A nanobody against a Rieske protein, mutant by mutant

The target was a Rieske (2Fe-2S) protein from Actinomycetota, possibly a single domain of it: MRVSIGSLDDVPADHCVAVADGAAVAVRVDDGVVAFPNRCLHVGGALAGGRVWDGGLTCPNHFWRYRLSDGSHLGGSGSLPSYPTEVTATGEVYVELPDPQRQLSMRERLLAHAREWERGGRG

The starting nanobody, numbered sequentially and not by an antibody scheme: QVQLVESGGGLVQAGGSLRLSCAASGFTVSDYAMYWYRQAPGKEREWVAAISARDNRTEYADSVKGRFTISRDNAKNTVYLQMNSLKPEDTAVYYCYVYYGSQYWGQGTQVTVSA

Here is the predicted structure of the unmutated complex.
């Protein structure tokens, strides 16, 4: 689904911000935007507010770094998927997010949440 | 209400030291990455130091590595920036910063390093 995240001028280049009600993070790269899920590969903590420098995004939780160009974890294996972005001629930014129904069923989400609740996990 | 209040700035001679404090309220500092930034007159605000959420990893701008140390005292809900071997180039307003759902900045504290 195509989601507006506002003006390019409001997307910072030195950190990522939560967009789409916290489902994604965005950061400005040159005249474009890079977007990722707002979830670190380490333990699932939020990426929002993570500093961006030297072509990489640093997760604020444990400082894991991800390459902006392809989402790869620079300290190990794995990668963040990138969400497609568009910047219009007037500087409006759109992000293509997965259909919420296609991510997980409501039942699957409730079961996953119940397991995290038993461990006191937050994410 | 999230609030960050910096203190500890002042005038110091080159080679001297200062410790800045950032008293936080409205959230628990140990749960979030905390940052120091600075802005010199006529320049853009620049990142100086960071301490991670959870495990206290630290990172520094190249210009301050080996001279500055970020830390936090969770009992006082306070973040510190120990600044040693100060140079005139370190003269700036220093800001504490957190991303807590959105960006929050302190009012800043002035550091002036005289030759």
């Amino acid at each position: 689904m195509r989601v507006s995240i506002g003006s390019l001028d409001d997307v910072p280049a030195d950190h990522c911000v939560a967009v789409a009600d916290g489902a994604a993070v965005a950061v400005r790269v040159d005249d474009g935007v890079v977007a990722f899920p707002n979830r670190c590969l380490h333990v699932g903590g939020a990426l929002a507010g993570g500093r961006v420098w030297d072509g990489g995004l640093t997760c604020p939780n444990h400082f894991w770094r991800y390459r902006l160009s392809d989402g790869s974890h620079l300290g190990g294996s794995g990668s963040l998927p990138s969400y497609p972005t568009e910047v219009t001629a007037t500087g409006e930014v759109y992000v293509e997010l997965p259909d919420p129904q296609r991510q997980l069923s409501m039942r699957e989400r409730l079961l996953a949440h119940a397991r995290e609740w038993e461990r006191g996990g937050r994410g | 209400q999230v609030q960050l209040v910096e203190s500890g700035g002042g005038l110091v001679q080159a080679g001297g030291s200062l410790r800045l404090s950032c008293a936080a309220s409205g959230f628990t500092v140990s749960d979030y990455a905390m940052y120091w930034y600075r802005q010199a007159p006529g320049k853009e605000r620049e990142w100086v130091a960071a301490i991670s959420a959870r495990d206290n990893r630290t990172e520094y701008a190249d210009s301050v590595k080996g001279r500055f140390t970020i830390s936090r005292d969770n009992a006082k809900n306070t973040v510190y920036l120990q600044m040693n071997s100060l140079k005139p180039e370190d003269t700036a307003v220093y800001y504490c910063y957190v991303y807590y759902g959105s960006q929050y900045w302190g009012q800043g504290t002035q550091v002036t390093v005289s030759a």

The site comprised target strand residues H15, C16, V17, A18 and F63, and loop residues V43, G45, A48, G49, R51, P60, N61 and H62. The binder's CDR2 lay along P60 to F63, CDR1 reached P60, G49 and R51, framework W47 also met R51, and CDR3 covered H15, V17, A18, A48 and G49. All structures and binding changes here were computed, and none was confirmed by measurement. Each mutant was built from and compared with the best design so far, called the reference.

First came Y35→W in CDR1, and the predicted call was much weaker binding. The tyrosine had hydrogen-bonded to the target's G49 backbone and rested against R51. The mutant could not be placed reliably, perhaps because the larger indole did not fit there.

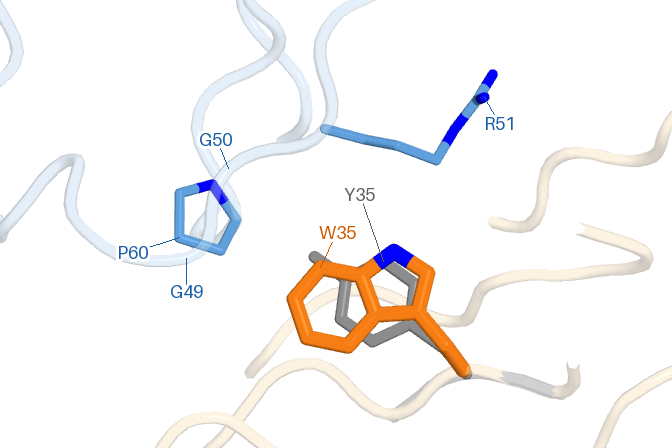
Y35→W overlaid on the reference pose near target G49, R51 and P60, with the old side chain gray, the new one orange and target residues blue. Here and below, any dashes link polar atoms that lie close in one sampled model; the text goes by what most predictions agree on, which may be fewer bonds.

What R57→P in CDR2 did, in the model, was sharply reduce binding. The arginine had lain across target H62 and F63, hydrogen-bonding to the H62 backbone. No dependable complex emerged, and proline's constraint on the binder backbone may have been responsible.

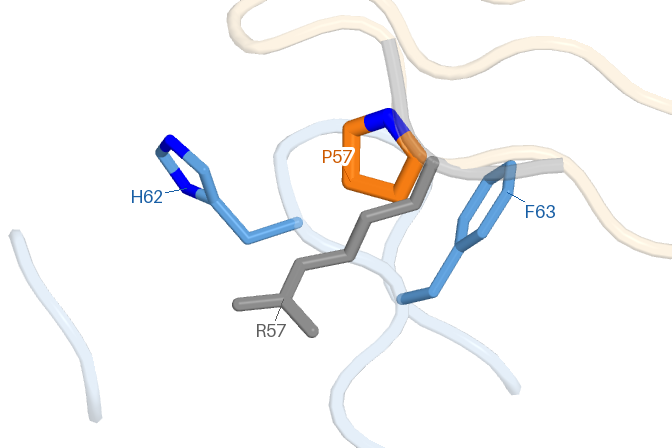
R57→P beside target H62 and F63.

As far as binding went, D31→S + Q103→L was predicted to be beneficial, and it became the reference. Position 31 in CDR1 had no lasting target contact before or after. In CDR3, leucine gave up glutamine's hydrogen bond to target H15 but still lay against it. A nonpolar side chain can suit a histidine ring, though neither replacement was tested alone.

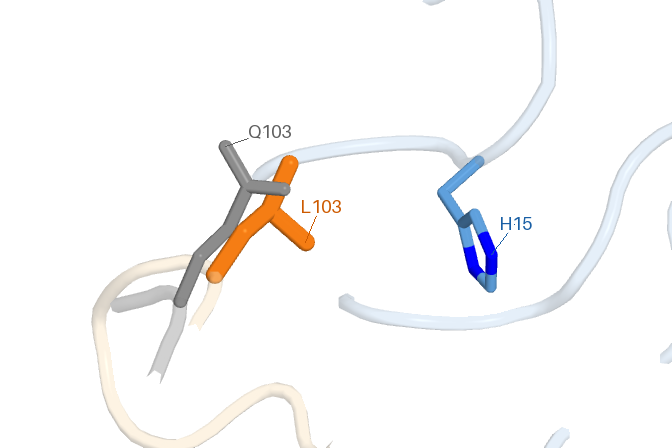
Q103→L beside target H15.

For E59→R in CDR2, the prediction was a large loss of binding. Glutamate had leaned on target F63, and the mutant's position was uncertain. That contact alone did not explain the cost of a longer, oppositely charged side chain.

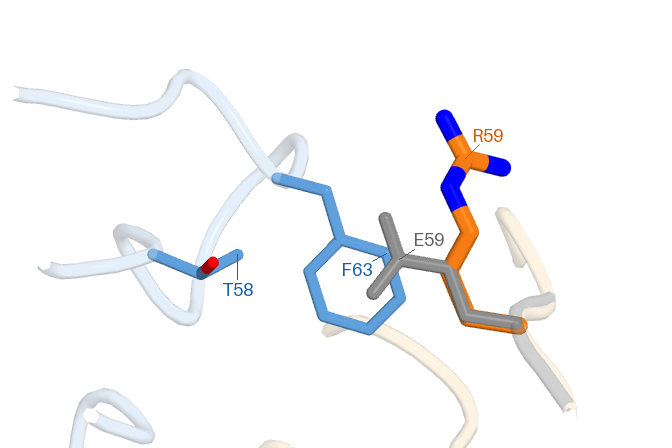
E59→R overlaid on the reference pose near target T58 and F63.

What G101→S in CDR3 did was lower predicted binding. Neither residue touched the target consistently, so the contacts offered no explanation. The loop may have needed glycine's backbone freedom.

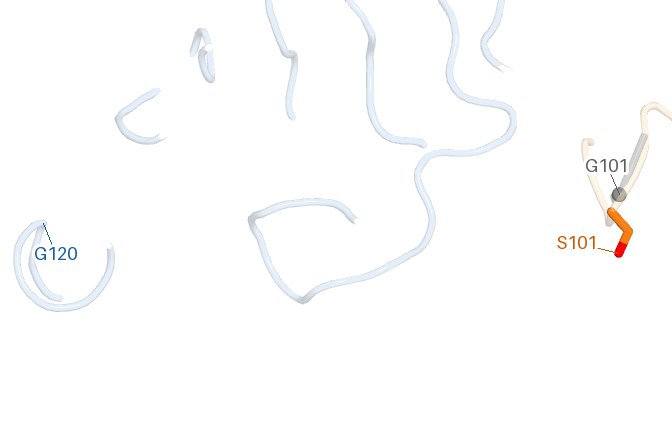
G101→S with target G120.

In binding terms, S52→D in CDR2 was computed to be strongly detrimental. The small serine had sat against target F63, and aspartate left no trustworthy pose. A carboxylate would probably be both crowded and poorly solvated there.

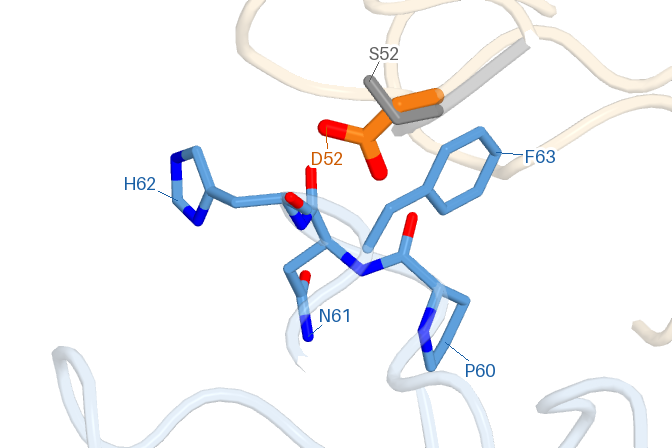
S52→D overlaid on the reference pose near target P60 to F63.

Next was E59→S + Y97→V, with a predicted call of far weaker binding. In the reference, E59 touched target F63, and Y97 in CDR3 hydrogen-bonded to H15. Both side chains were shortened and the binding mode became unclear, so the blame could not be divided.

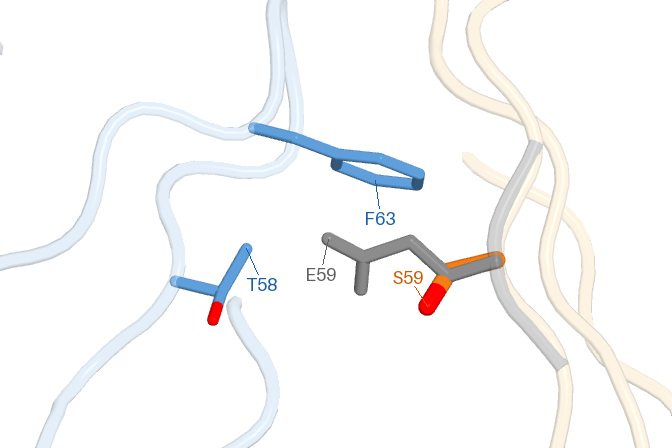
E59→S overlaid on the reference pose near target T58 and F63.

What S52→N did, computationally, was cut binding severely, again without a reliable complex. Asparagine is about the size of aspartate but neutral, which suggested that size, more than charge, was the trouble beside target F63.

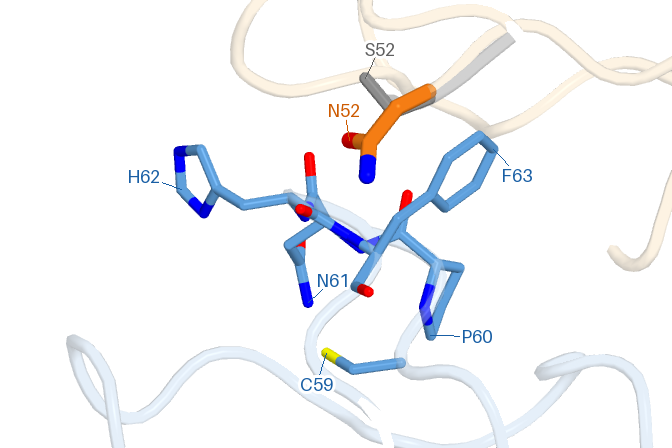
S52→N overlaid on the reference pose near target C59 to F63.

For binding, Y97→Q was predicted to be favorable, and it was carried forward. Glutamine lost the hydrogen bond to target H15 and made no regular contact of its own. Binder Y99 now reached H15, while Y35 lost its bond to the G49 backbone. Removing one ring may have let the other settle against the histidine.

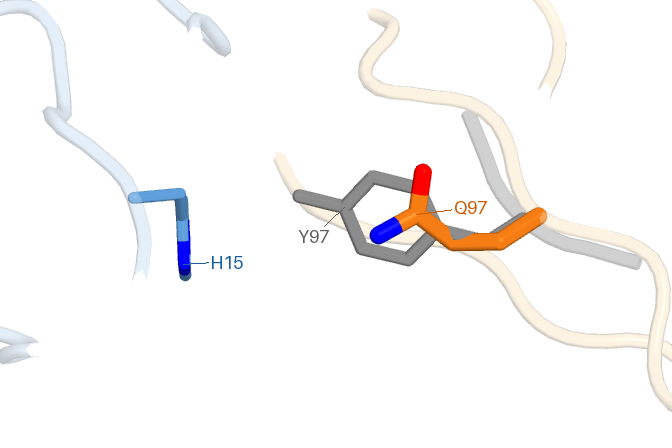
Y97→Q near target H15.

With R57→L + Y99→L, the predicted result was much poorer binding. Besides R57's hold on target H62 and F63, this changed a tyrosine that covered H15, V17, A48 and G49 and hydrogen-bonded to the A18 backbone. The mutant had no well-defined pose. Leucine at 99 lacks both the broad ring and the hydroxyl, a plausible but unisolated cause.

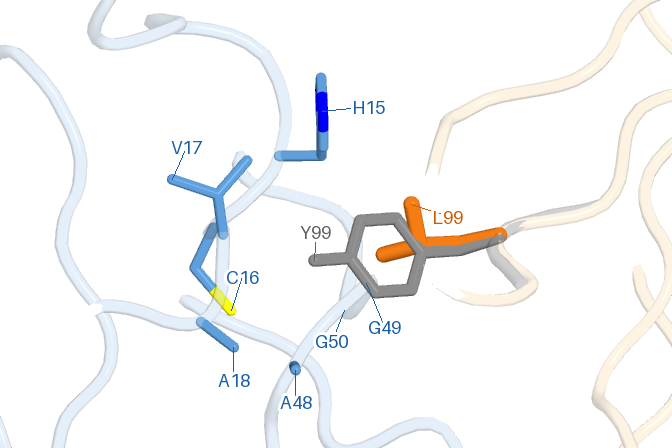
Y99→L overlaid on the reference pose near target H15 to A18 and A48 to G50.

What R57→S + Y99→R did was likewise reduce predicted binding greatly, leaving the complex unresolved. Serine offered little surface to target H62 and F63, and arginine brought a charge to the largely nonpolar patch that Y99 had covered. Either could have hurt.

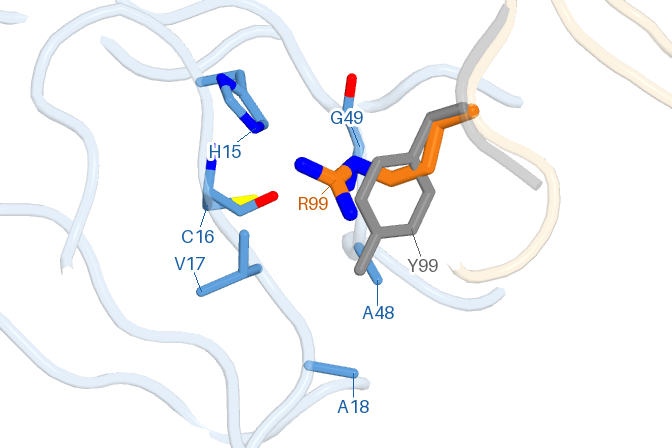
Y99→R overlaid on the reference pose near target H15 to A18, A48 and G49.

As for R57→I, it was predicted to benefit binding, and it joined the reference. Isoleucine stayed against target H62 and F63 without arginine's hydrogen bond to the H62 backbone, and binder D55 gained a hydrogen bond to H62. Nonpolar cover for those rings apparently served well. This made proline's failure look particular to proline, and shifted suspicion in the two preceding mutants toward position 99.

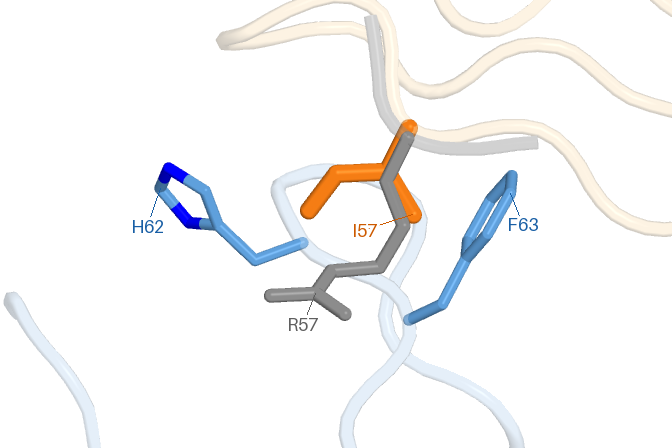
R57→I beside target H62 and F63.

The predicted call on R54→F + Y100→V was a steep drop in binding. By now R54 in CDR2 lay against target N61 and H62 and hydrogen-bonded to N61, including backbone to backbone. Phenylalanine only grazed N61. Position 100 in CDR3 had no persistent contact with either side chain.

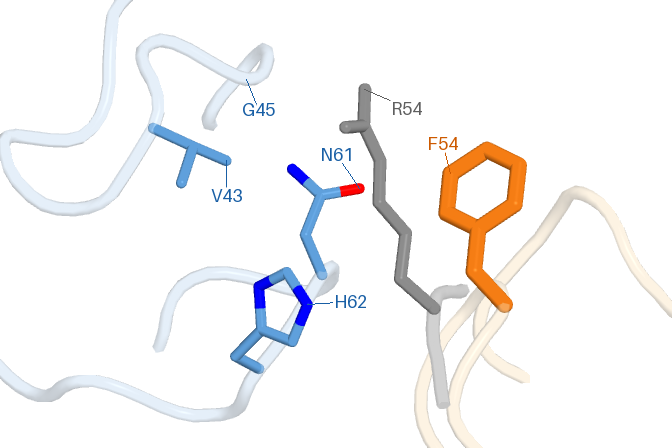
R54→F near target V43, G45, N61 and H62.

What I51→L + E59→R in CDR2 did was weaken predicted binding. Position 51 just brushed target F63 before and after, and R59 lay against F63 as glutamate had. The contacts did not explain the loss. Unlike the earlier E59→R mutant, this one kept a defined pose, but the reference had changed too, so L51 could not be credited.

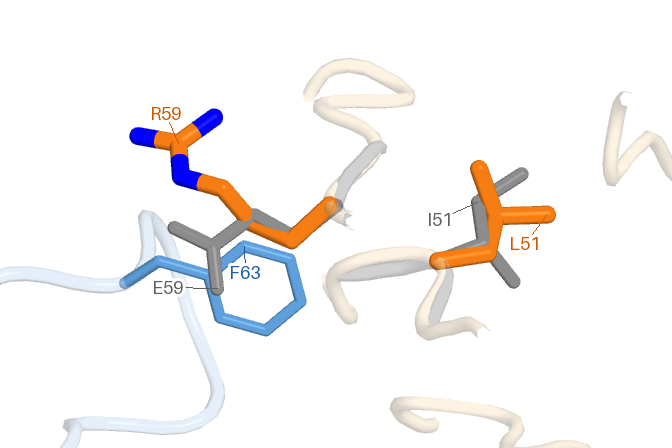
I51→L + E59→R beside target F63.

As far as binding went, R54→F alone was predicted to be highly detrimental. Again the hydrogen bonds to target N61 and the contact with H62 disappeared, so this replacement was sufficient for a large loss without Y100→V. The ring could not mimic arginine's polar contact and seemingly disturbed the backbone pairing too.

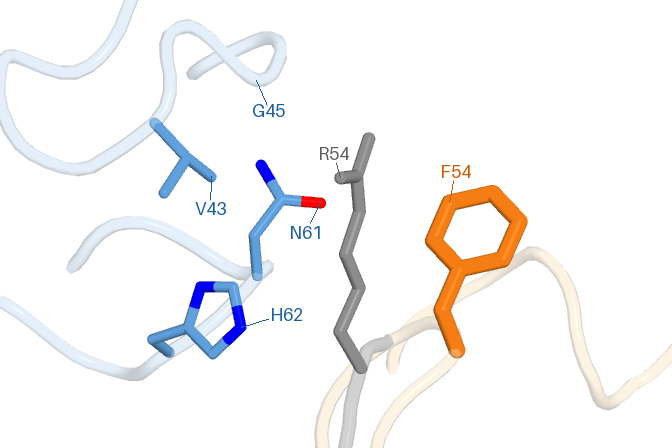
R54→F near target V43, G45, N61 and H62.

For A53→E + R54→I, the computed outcome was far weaker binding, with no credible placement. These CDR2 neighbors had paired backbone to backbone with target P60 and N61. A larger, charged residue at 53 or a branched, nonpolar one at 54 could have upset that close approach.

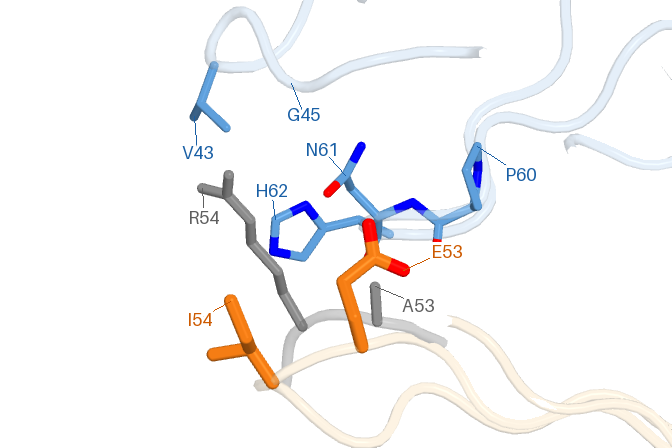
A53→E + R54→I overlaid on the reference pose near target V43, G45 and P60 to H62.

What E59→I + Y99→L did was greatly diminish predicted binding, and the model settled on no pose. It altered both the contact with target F63 and the tyrosine's wide footprint around V17 and A18. Every mutant lacking Y99 fared badly, although each carried another replacement.

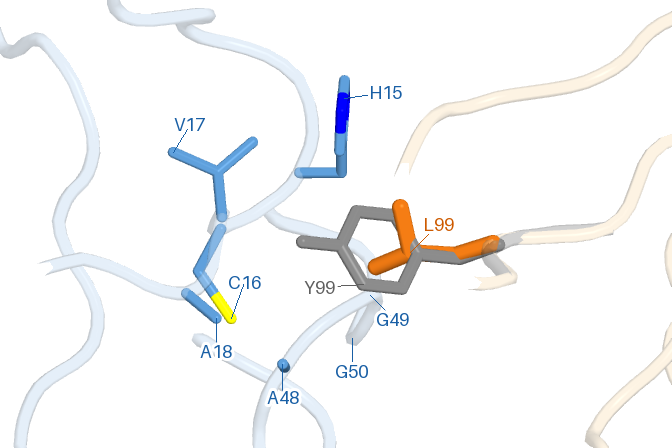
Y99→L overlaid on the reference pose near target H15 to A18 and A48 to G50.

The best design carried D31→S, Y97→Q, Q103→L and R57→I. It had a confidently modelled interface and was predicted to bind far better than the start: QVQLVESGGGLVQAGGSLRLSCAASGFTVSSYAMYWYRQAPGKEREWVAAISARDNITEYADSVKGRFTISRDNAKNTVYLQMNSLKPEDTAVYYCQVYYGSLYWGQGTQVTVSA

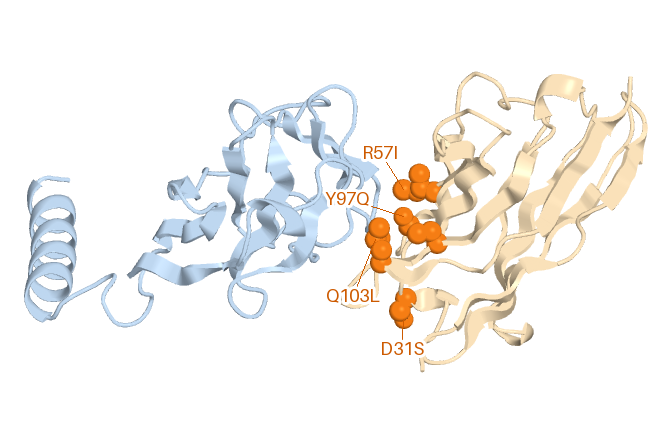
The final complex, with the target pale blue, the binder pale orange and side chains differing from the start as orange spheres.

For this target, the predictions favored a CDR2 fitted closely along P60 to F63. That meant a small serine at binder position 52, backbone pairing through A53 and R54, arginine's polar contact with N61, D55 bonding to H62, and nonpolar isoleucine at 57 over H62 and F63. Binder A33 covered target P60, Y35 and W47 supported R51, and A50 and E59 flanked F63, with no mutant at 59 matching its reference.

In CDR3, they favored keeping tyrosine at 99 to span the patch around target V17 and bond to the A18 backbone, with glutamine at 97, glycine at 101 and, less certainly, leucine at 103 against H15. They disfavored extra bulk at 35 or 52, proline at 57, phenylalanine at 54 and arginine at 59. Each improvement gave up a hydrogen bond to H15 or H62, so the predictions seemed to reward close cover of the target's rings more than the preservation of every polar contact.